Redesigning an antibody against a carboxypeptidase regulatory-like domain

The target is a carboxypeptidase regulatory-like domain-containing protein from Planctomycetaceae. Its site combines several strands, bearing both hydrophobic and charged side chains, with neighboring loops.

Target sequence: MTAIFPIVLAGCGGSDDSYQGPTGTVSGIVKLDGSPLTEKANITFLSSEGFVATGQTDSSGNFTLTSKGSQQIPVGKYNVAVAPAAPAGASDDPSKYMDADGNTIEQEVIKTKIPASASNPGASGITKEVTEGEQKIEIELKS

Starting antibody Fv: VH: EVQLVQSGAEVKKPGASVKVSCKASGYDFSKYLTYWVRQAPGQGLEWIGEIFPIFMYTNFNEKFKSRATLTVDTSTSTAYLELSSLRSEDTAVYYCARFFNRFYWGQGTLVTVSS VL: DIQMTQSPSSLSASVGDRVTITCKASQNVEKYLAWFQQKPGKAPKGLIYSSSYLFSGVPSRFSGSGSGTDFTLTISSLQPEDFATYYCQQSYSFFLTFGQGTKVEIK

In silico complex, binder last:
């Protein structure tokens, strides 16, 4: 029986030279006004060099970062964003937000406790440094 | 193969605007930082700013913030630098680069500003 | 913003020489320093990132060192193809700055 290997012929992304510099592993907690964030949130770390690490909080505000599917996060300084993962009651069905004539119905947005400015890494004012080795990073939000 | 191909040389008068394009191929353009640098004749490198399409993120050198606009067209994998209110000191070669290990630079676009 | 000052501004050296270029930051940039090479008429090329890590494909005769405010690029045995201008660049702040460059001429 000849094994069929999935052929990774599209090495276009494979011309990315592998990152050979120092890495760390990052876990952390998001707090709002001193208490663990309980709503599900997406975490984005964006470095000035274009490295991206992401994670998602659990019900206790804990998260773990990955970058390109690896827990090895390039060392560096990162702008941080915290965004609500999915507002309760939100729908991606367009018909729910339209009247019979196809006009958009204004709907009350489900509120989040996460400050709106925190959702953009360029506007959050939150920076964190990823260092070599294991670390825990606390992200503090204020309402 | 990763490539960045820039638009051709431009000659402009003071007070005009220029728009330099940078067409990317060989990677998912929207998921990477695009970096803009210029170099005046006989001078060093000067960072202009950067754009990361998927995060709607831009960041500028303060010197250019009021005159520079960075945009993208993800359907054509093309980044744009627009610089307005041109002066003679804006005469330079303008480079785009993919910001991952800084391996992939465009060939440069000469912009000459003269009366 | 963070000023980056290179020295010397230019130098001449012979093939086989050890060449050292320094870069001084106006404030602590930790190890967030890169080095670029630019040959005449060409786009810049990355050499070193995070003070001391070589980009892929960069010859091992290039090395970097330093942290804080004082950084060094060394070419252990200068080759004819190393005729170029070299730039340092800090990425400690989100407002990136380059040194003014060091031109290396081969005698």

Numbering is sequential along each chain. All structures and outcomes are computed by structure prediction rather than measured.

Which binds more strongly, the starting design or heavy-chain Phe99Leu with light-chain Tyr32Phe + Tyr49Phe? They are predicted to be equivalent, so the start stays. In CDR-H3, Leu99 rests against target Glu49 as phenylalanine did. Without their hydroxyls, light-chain residue 32 (CDR-L1) loses its hydrogen bond to target Glu129, and framework residue 49 its bonds to the target's Gln20 and Gly21 backbone. Both rings still touch the target, suggesting those bonds are dispensable.

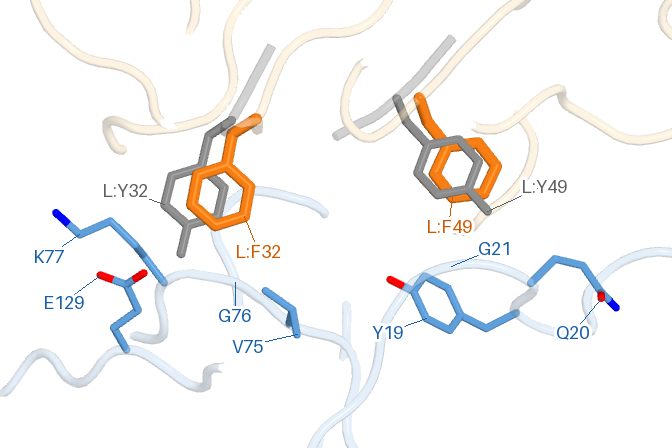
Light-chain Tyr32Phe + Tyr49Phe near target Tyr19, Gly21, Lys77 and Glu129, with old side chains gray, new ones orange and target residues blue. Here and below, any dashes link polar atoms that lie close in one sampled model; the text goes by what most predictions agree on, which may be fewer bonds.

Is binding weaker or stronger with heavy-chain Tyr104His and light-chain Tyr49His + Tyr92Trp? Neither, by prediction, and nothing is kept. In CDR-H3, His104 trades a glancing contact for a hydrogen bond to target Asp16. The smaller His49 holds target Tyr19 and Gln20 but loses Gly21. In CDR-L3, Trp92 stays against target Lys77, adds a backbone bond to it and reaches Glu129. These added contacts bring no net gain.

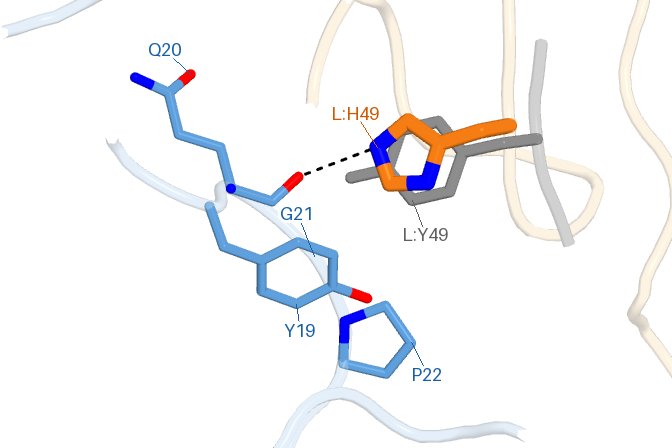
Light-chain Tyr49His beside target Tyr19, Gln20 and Gly21.

How does heavy-chain Leu33Asn with light-chain Ser91Leu + Ser93Gln rate as a modification? Very harmful, the prediction says, and it is dropped. No reliable complex emerges, so only the old contacts offer clues. Leu33 in CDR-H1 lay against target Gly50. In CDR-L3, Ser93 merely brushed target Ser48, while Ser91 bonded to Ser48 through its backbone and also to Glu49. Leucine offers that carboxylate no side-chain partner, though any of the three replacements could be responsible.

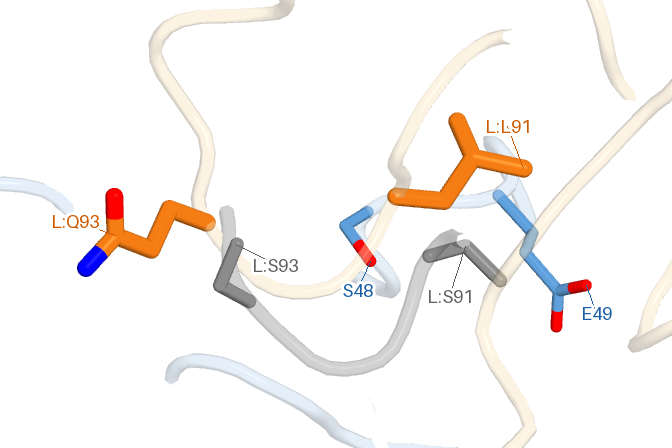
Light-chain Ser91Leu + Ser93Gln beside target Ser48 and Glu49.

Would heavy-chain Tyr104Glu with light-chain Tyr49Phe + Leu96Pro bind better or worse than the best design so far? About the same is expected, so the start remains. Residue 104 and CDR-L3 residue 96 only grazed target Asp17 and Ser48, respectively, and now make no lasting contact. Phe49 again gives up its hydrogen bonds while staying against target Tyr19 and Gly21, further evidence that the hydroxyl matters little.

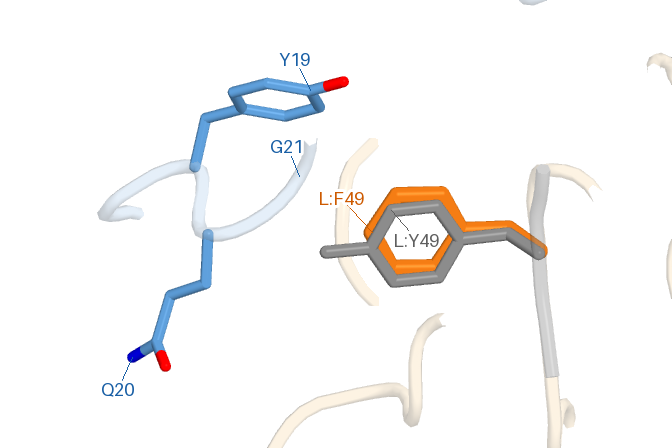
Light-chain Tyr49Phe beside target Tyr19, Gln20 and Gly21.

Which binds more strongly, the best design so far or heavy-chain Arg98Lys + Asn101Leu with light-chain Phe94Lys? The existing design, by a wide predicted margin, and it stays. The variant cannot be placed with confidence. In CDR-H3, Arg98 had no steady contact, but Asn101 bonded to the backbone of target Asp17, which a leucine side chain cannot do. Phe94 in CDR-L3 spread across target Ser48, Lys77, Tyr78, Asn79 and Thr127; a lysine there might be repelled by Lys77.

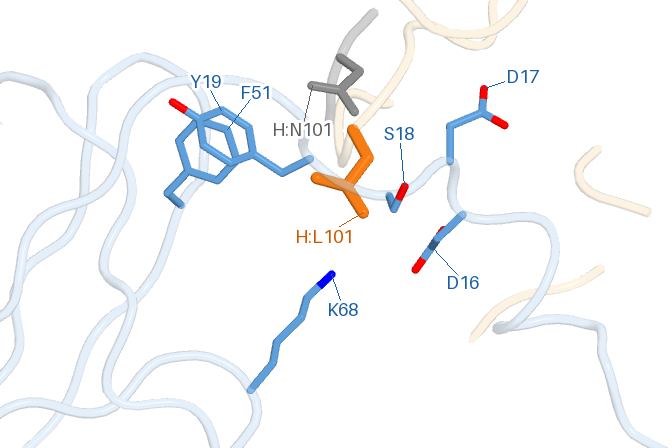
Heavy-chain Asn101Leu, laid onto the earlier pose, near target Asp17, Tyr19 and Phe51.

Is binding weaker or stronger with heavy-chain Arg98Pro + Phe99Trp and light-chain Tyr49Asn? Much weaker in the prediction, with no dependable pose, so these are discarded. Proline may distort the base of CDR-H3, tryptophan may crowd target Glu49 where Phe99 sat, and asparagine removes the ring that lay on target Tyr19 and Gly21. Their effects cannot be separated.

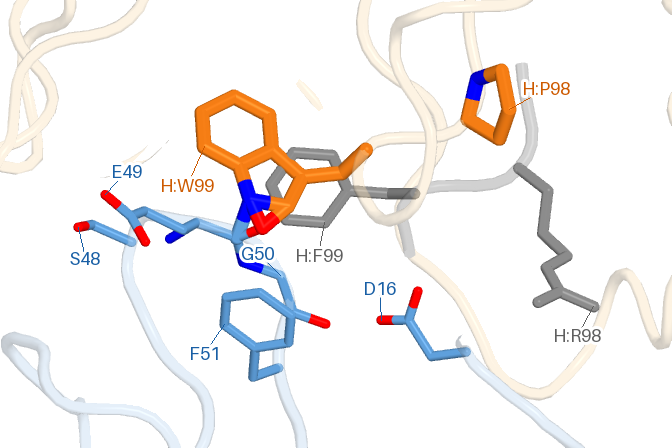
Heavy-chain Arg98Pro + Phe99Trp near target Asp16, Glu49 and Phe51.

How does heavy-chain Phe99Leu with light-chain Tyr32His + Phe94Asn rate? Most likely neutral, as modelled, and it is not kept. Leu99 now only skims target Glu49, while His32 switches its hydrogen bond from target Glu129 to Glu49. Asn94 exchanges broad ring contact for a hydrogen bond to target Asn79. The new polar bonds may offset the lost packing.

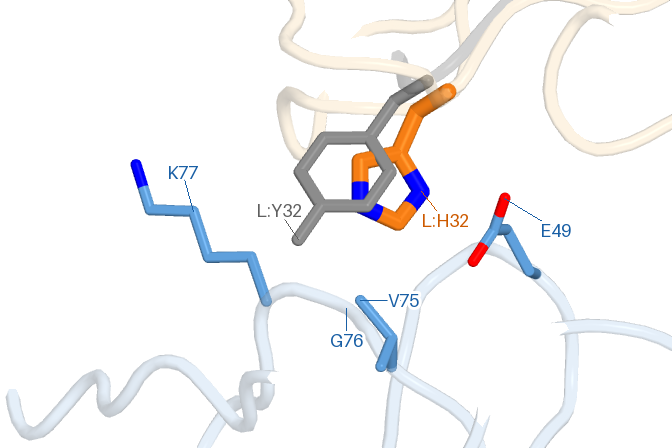
Light-chain Tyr32His near target Glu49, Gly76 and Lys77, with the old binder laid onto the new pose.

Would heavy-chain Leu33Phe + Asn101Thr with light-chain Tyr32His bind better or worse? Far better, by prediction, and all three are carried forward. Phe33 keeps target Gly50 and extends to hydrophobic Leu46. Thr101 preserves the bond to the target's Asp17 backbone and adds packing against Ser18, Tyr19 and Phe51, plausibly helped by its methyl group. His32 again bonds to target Glu49. Since it also appeared in a neutral round, the heavy-chain pair is the likelier source of the gain, though neither is tested alone.

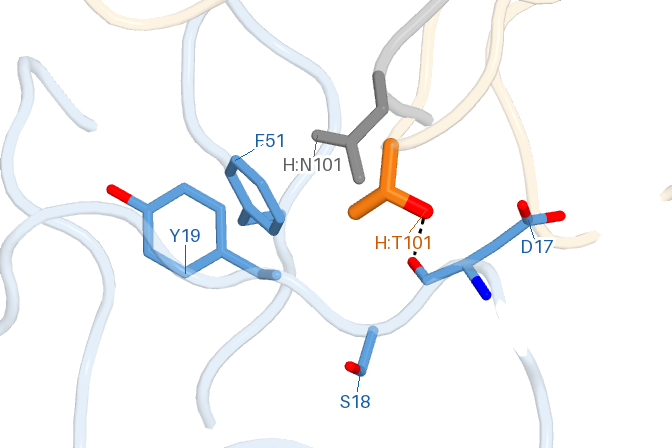
Heavy-chain Asn101Thr among target Asp17, Ser18, Tyr19 and Phe51.

Which binds more strongly, this new best design or heavy-chain Phe100Gly with light-chain Ser91Leu + Phe94Asn? The new best is predicted far stronger and stays; the variant finds no convincing pose. Glycine strips CDR-H3 of a ring that lay on target Gly50, Phe51 and Lys68, and Leu91 again removes the hydroxyl beside target Glu49. Asn94 was tolerated earlier, making the other two more suspect.

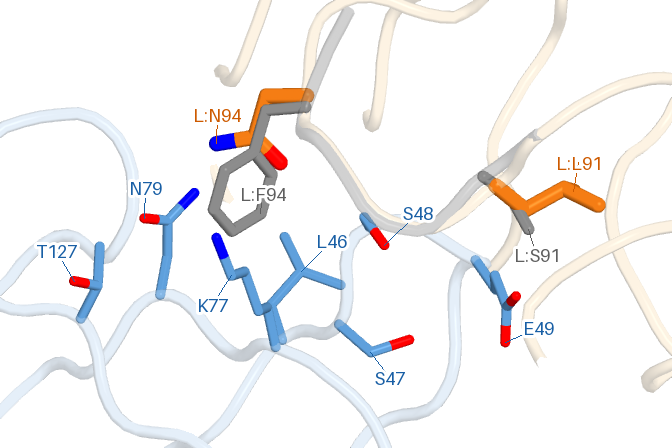
Light-chain Ser91Leu + Phe94Asn, laid onto the earlier pose, near target Ser48, Glu49, Lys77 and Asn79.

Is binding weaker or stronger with heavy-chain Phe55Leu and light-chain Ser91Leu + Phe94Asn? Much weaker, as computed, and the set is dropped. Phe55 in CDR-H2 covered target Thr44, Leu46, Val52 and Pro121, and its backbone bonded to Asn120. Without a trustworthy pose, leucine's fit there is unknown. Heavy-chain Phe100 is intact this time, so suspicion grows around the recurring light-chain pair.

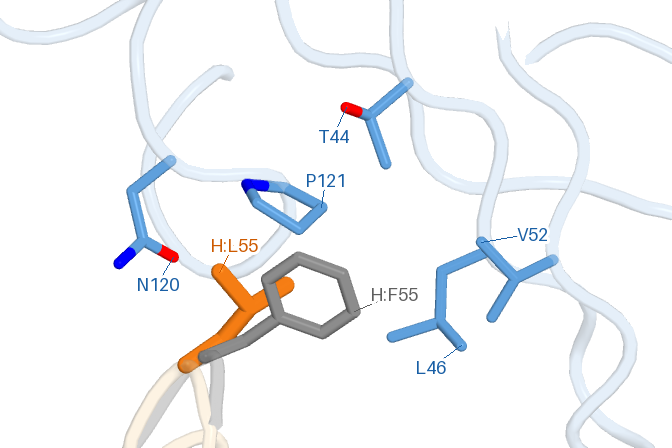
Heavy-chain Phe55Leu, laid onto the earlier pose, near target Thr44, Leu46, Val52 and Pro121.

How does heavy-chain Phe55Leu + Met56Gly with light-chain Leu33Val rate? Beneficial, according to the prediction, and all three are carried forward. Leu55 retains only target Leu46, neighboring Gly56 grazes Asn120 where methionine had no steady contact, and CDR-L1 residue 33 stays off the target. These contacts do not explain the gain. Subtle repositioning might: heavy-chain Arg102 now meets target Asp16, and the light-chain Ser56 backbone bonds to target Asp17. Leu55 is evidently tolerable, which further implicates the previous round's light-chain pair.

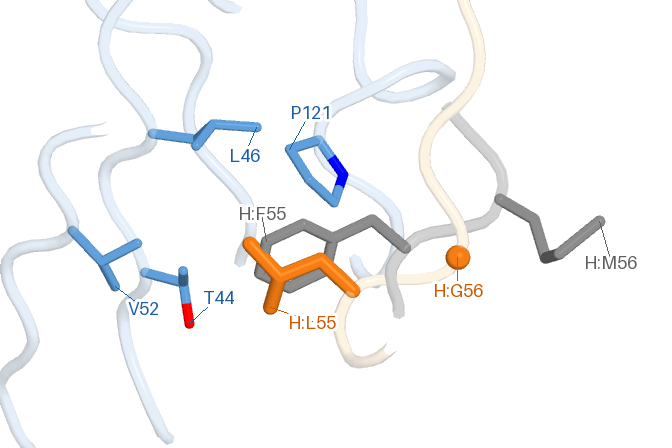
Heavy-chain Phe55Leu + Met56Gly near target Thr44, Leu46, Val52 and Pro121.

Would heavy-chain Phe52Tyr with light-chain Ser91Leu + Phe94Asn bind better or worse than the best design so far? Far worse is the prediction, so none is kept. Tyr52 in CDR-H2 maintains the contacts with target Leu46 and Val52. Leu91, however, touches target Glu49 without bonding to it or to Ser48, and Asn94 only skims target Ser48 and Asn79. The antibody shifts, and heavy-chain Arg98 loses a salt bridge to target Asp16. Weakened CDR-L3 anchoring is a plausible cause.

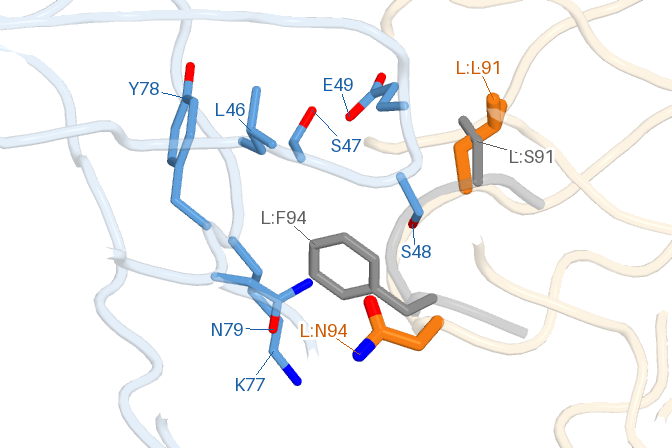
Light-chain Ser91Leu + Phe94Asn near target Ser48, Glu49, Lys77 and Asn79.

Which binds more strongly, the best design so far or heavy-chain Phe52Ser + Phe100Arg with light-chain Ser50Pro? The existing design is predicted to lead by far and is retained. The variant has no reliable placement. Serine removes the ring covering target Leu46 and Val52, while arginine brings charge to target Gly50 and Phe51, probably a poor match for that nonpolar surface. CDR-L2 Ser50 only brushed target Tyr19, but proline could disturb its loop.

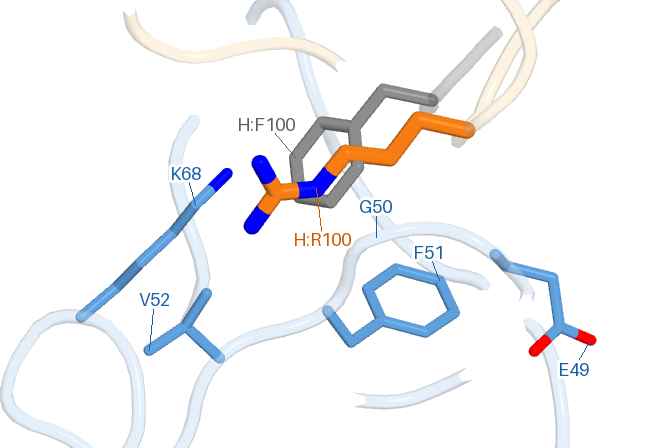
Heavy-chain Phe100Arg near target Gly50, Phe51 and Lys68.

Is binding weaker or stronger with heavy-chain Tyr32Val + Tyr35Arg and light-chain Ser91Arg? Neither, by prediction, so the best design so far stands. In CDR-H1, Val32 loses faint contacts with target Asp16 and Lys68, while Arg35 turns glancing contacts with target Ser48 and Glu49 into bonds to their backbone. Arg91 keeps the bond to Ser48 and forms a salt bridge with Glu49. The pose shifts, costing heavy-chain Thr101 its bond to target Asp17, which may cancel the gains. Position 91 can thus hold a large residue here, suggesting that leucine's problem is its lack of polarity.

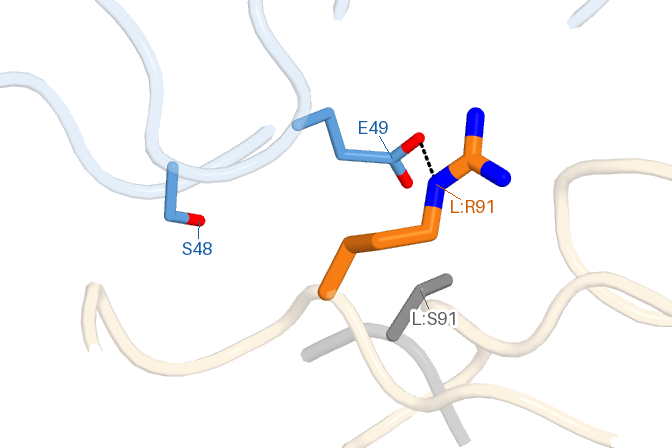
Light-chain Ser91Arg beside target Ser48 and Glu49.

The overall best carries heavy-chain Leu33Phe + Phe55Leu + Met56Gly + Asn101Thr and light-chain Tyr32His + Leu33Val. It is predicted to bind far better than the start, with a confidently modelled interface.

Final design: VH: EVQLVQSGAEVKKPGASVKVSCKASGYDFSKYFTYWVRQAPGQGLEWIGEIFPILGYTNFNEKFKSRATLTVDTSTSTAYLELSSLRSEDTAVYYCARFFTRFYWGQGTLVTVSS VL: DIQMTQSPSSLSASVGDRVTITCKASQNVEKHVAWFQQKPGKAPKGLIYSSSYLFSGVPSRFSGSGSGTDFTLTISSLQPEDFATYYCQQSYSFFLTFGQGTKVEIK

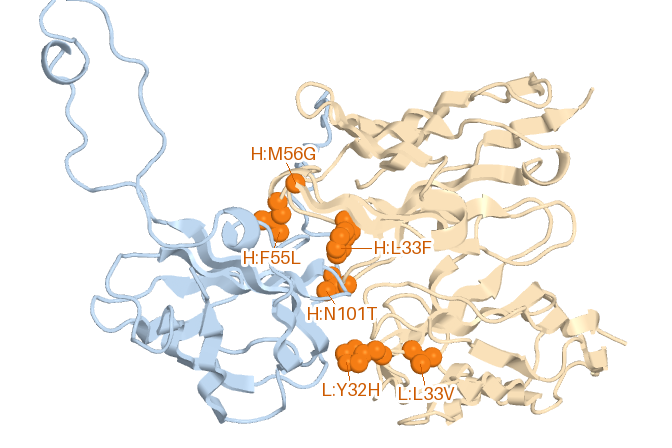
The final complex, with the target pale blue, the binder pale orange and side chains that differ from the start as orange spheres.

The predictions favor hydrophobic cover over target Leu46, Gly50, Phe51 and Val52, supplied by rings at heavy-chain 33, 52, 57 and 100, with leucine sufficient at 55. At heavy-chain 101 they favor threonine, which combines hydrogen bonding with packing, while heavy-chain Arg98 and Arg102 pair with target Asp16 and Asp17. Target Glu49 suits polar partners: histidine at light-chain 32 and serine, or possibly arginine, at 91. Light-chain Tyr92 and Phe94 cover the region around target Lys77, although asparagine at 94 is tolerated in one setting.

The clearest thing to avoid is leucine at light-chain 91, present only in strongly disfavored designs. Removing the rings at heavy-chain 52 or 100, placing lysine at light-chain 94, or putting proline at heavy-chain 98 or light-chain 50 also looks risky, though each is seen only alongside other replacements.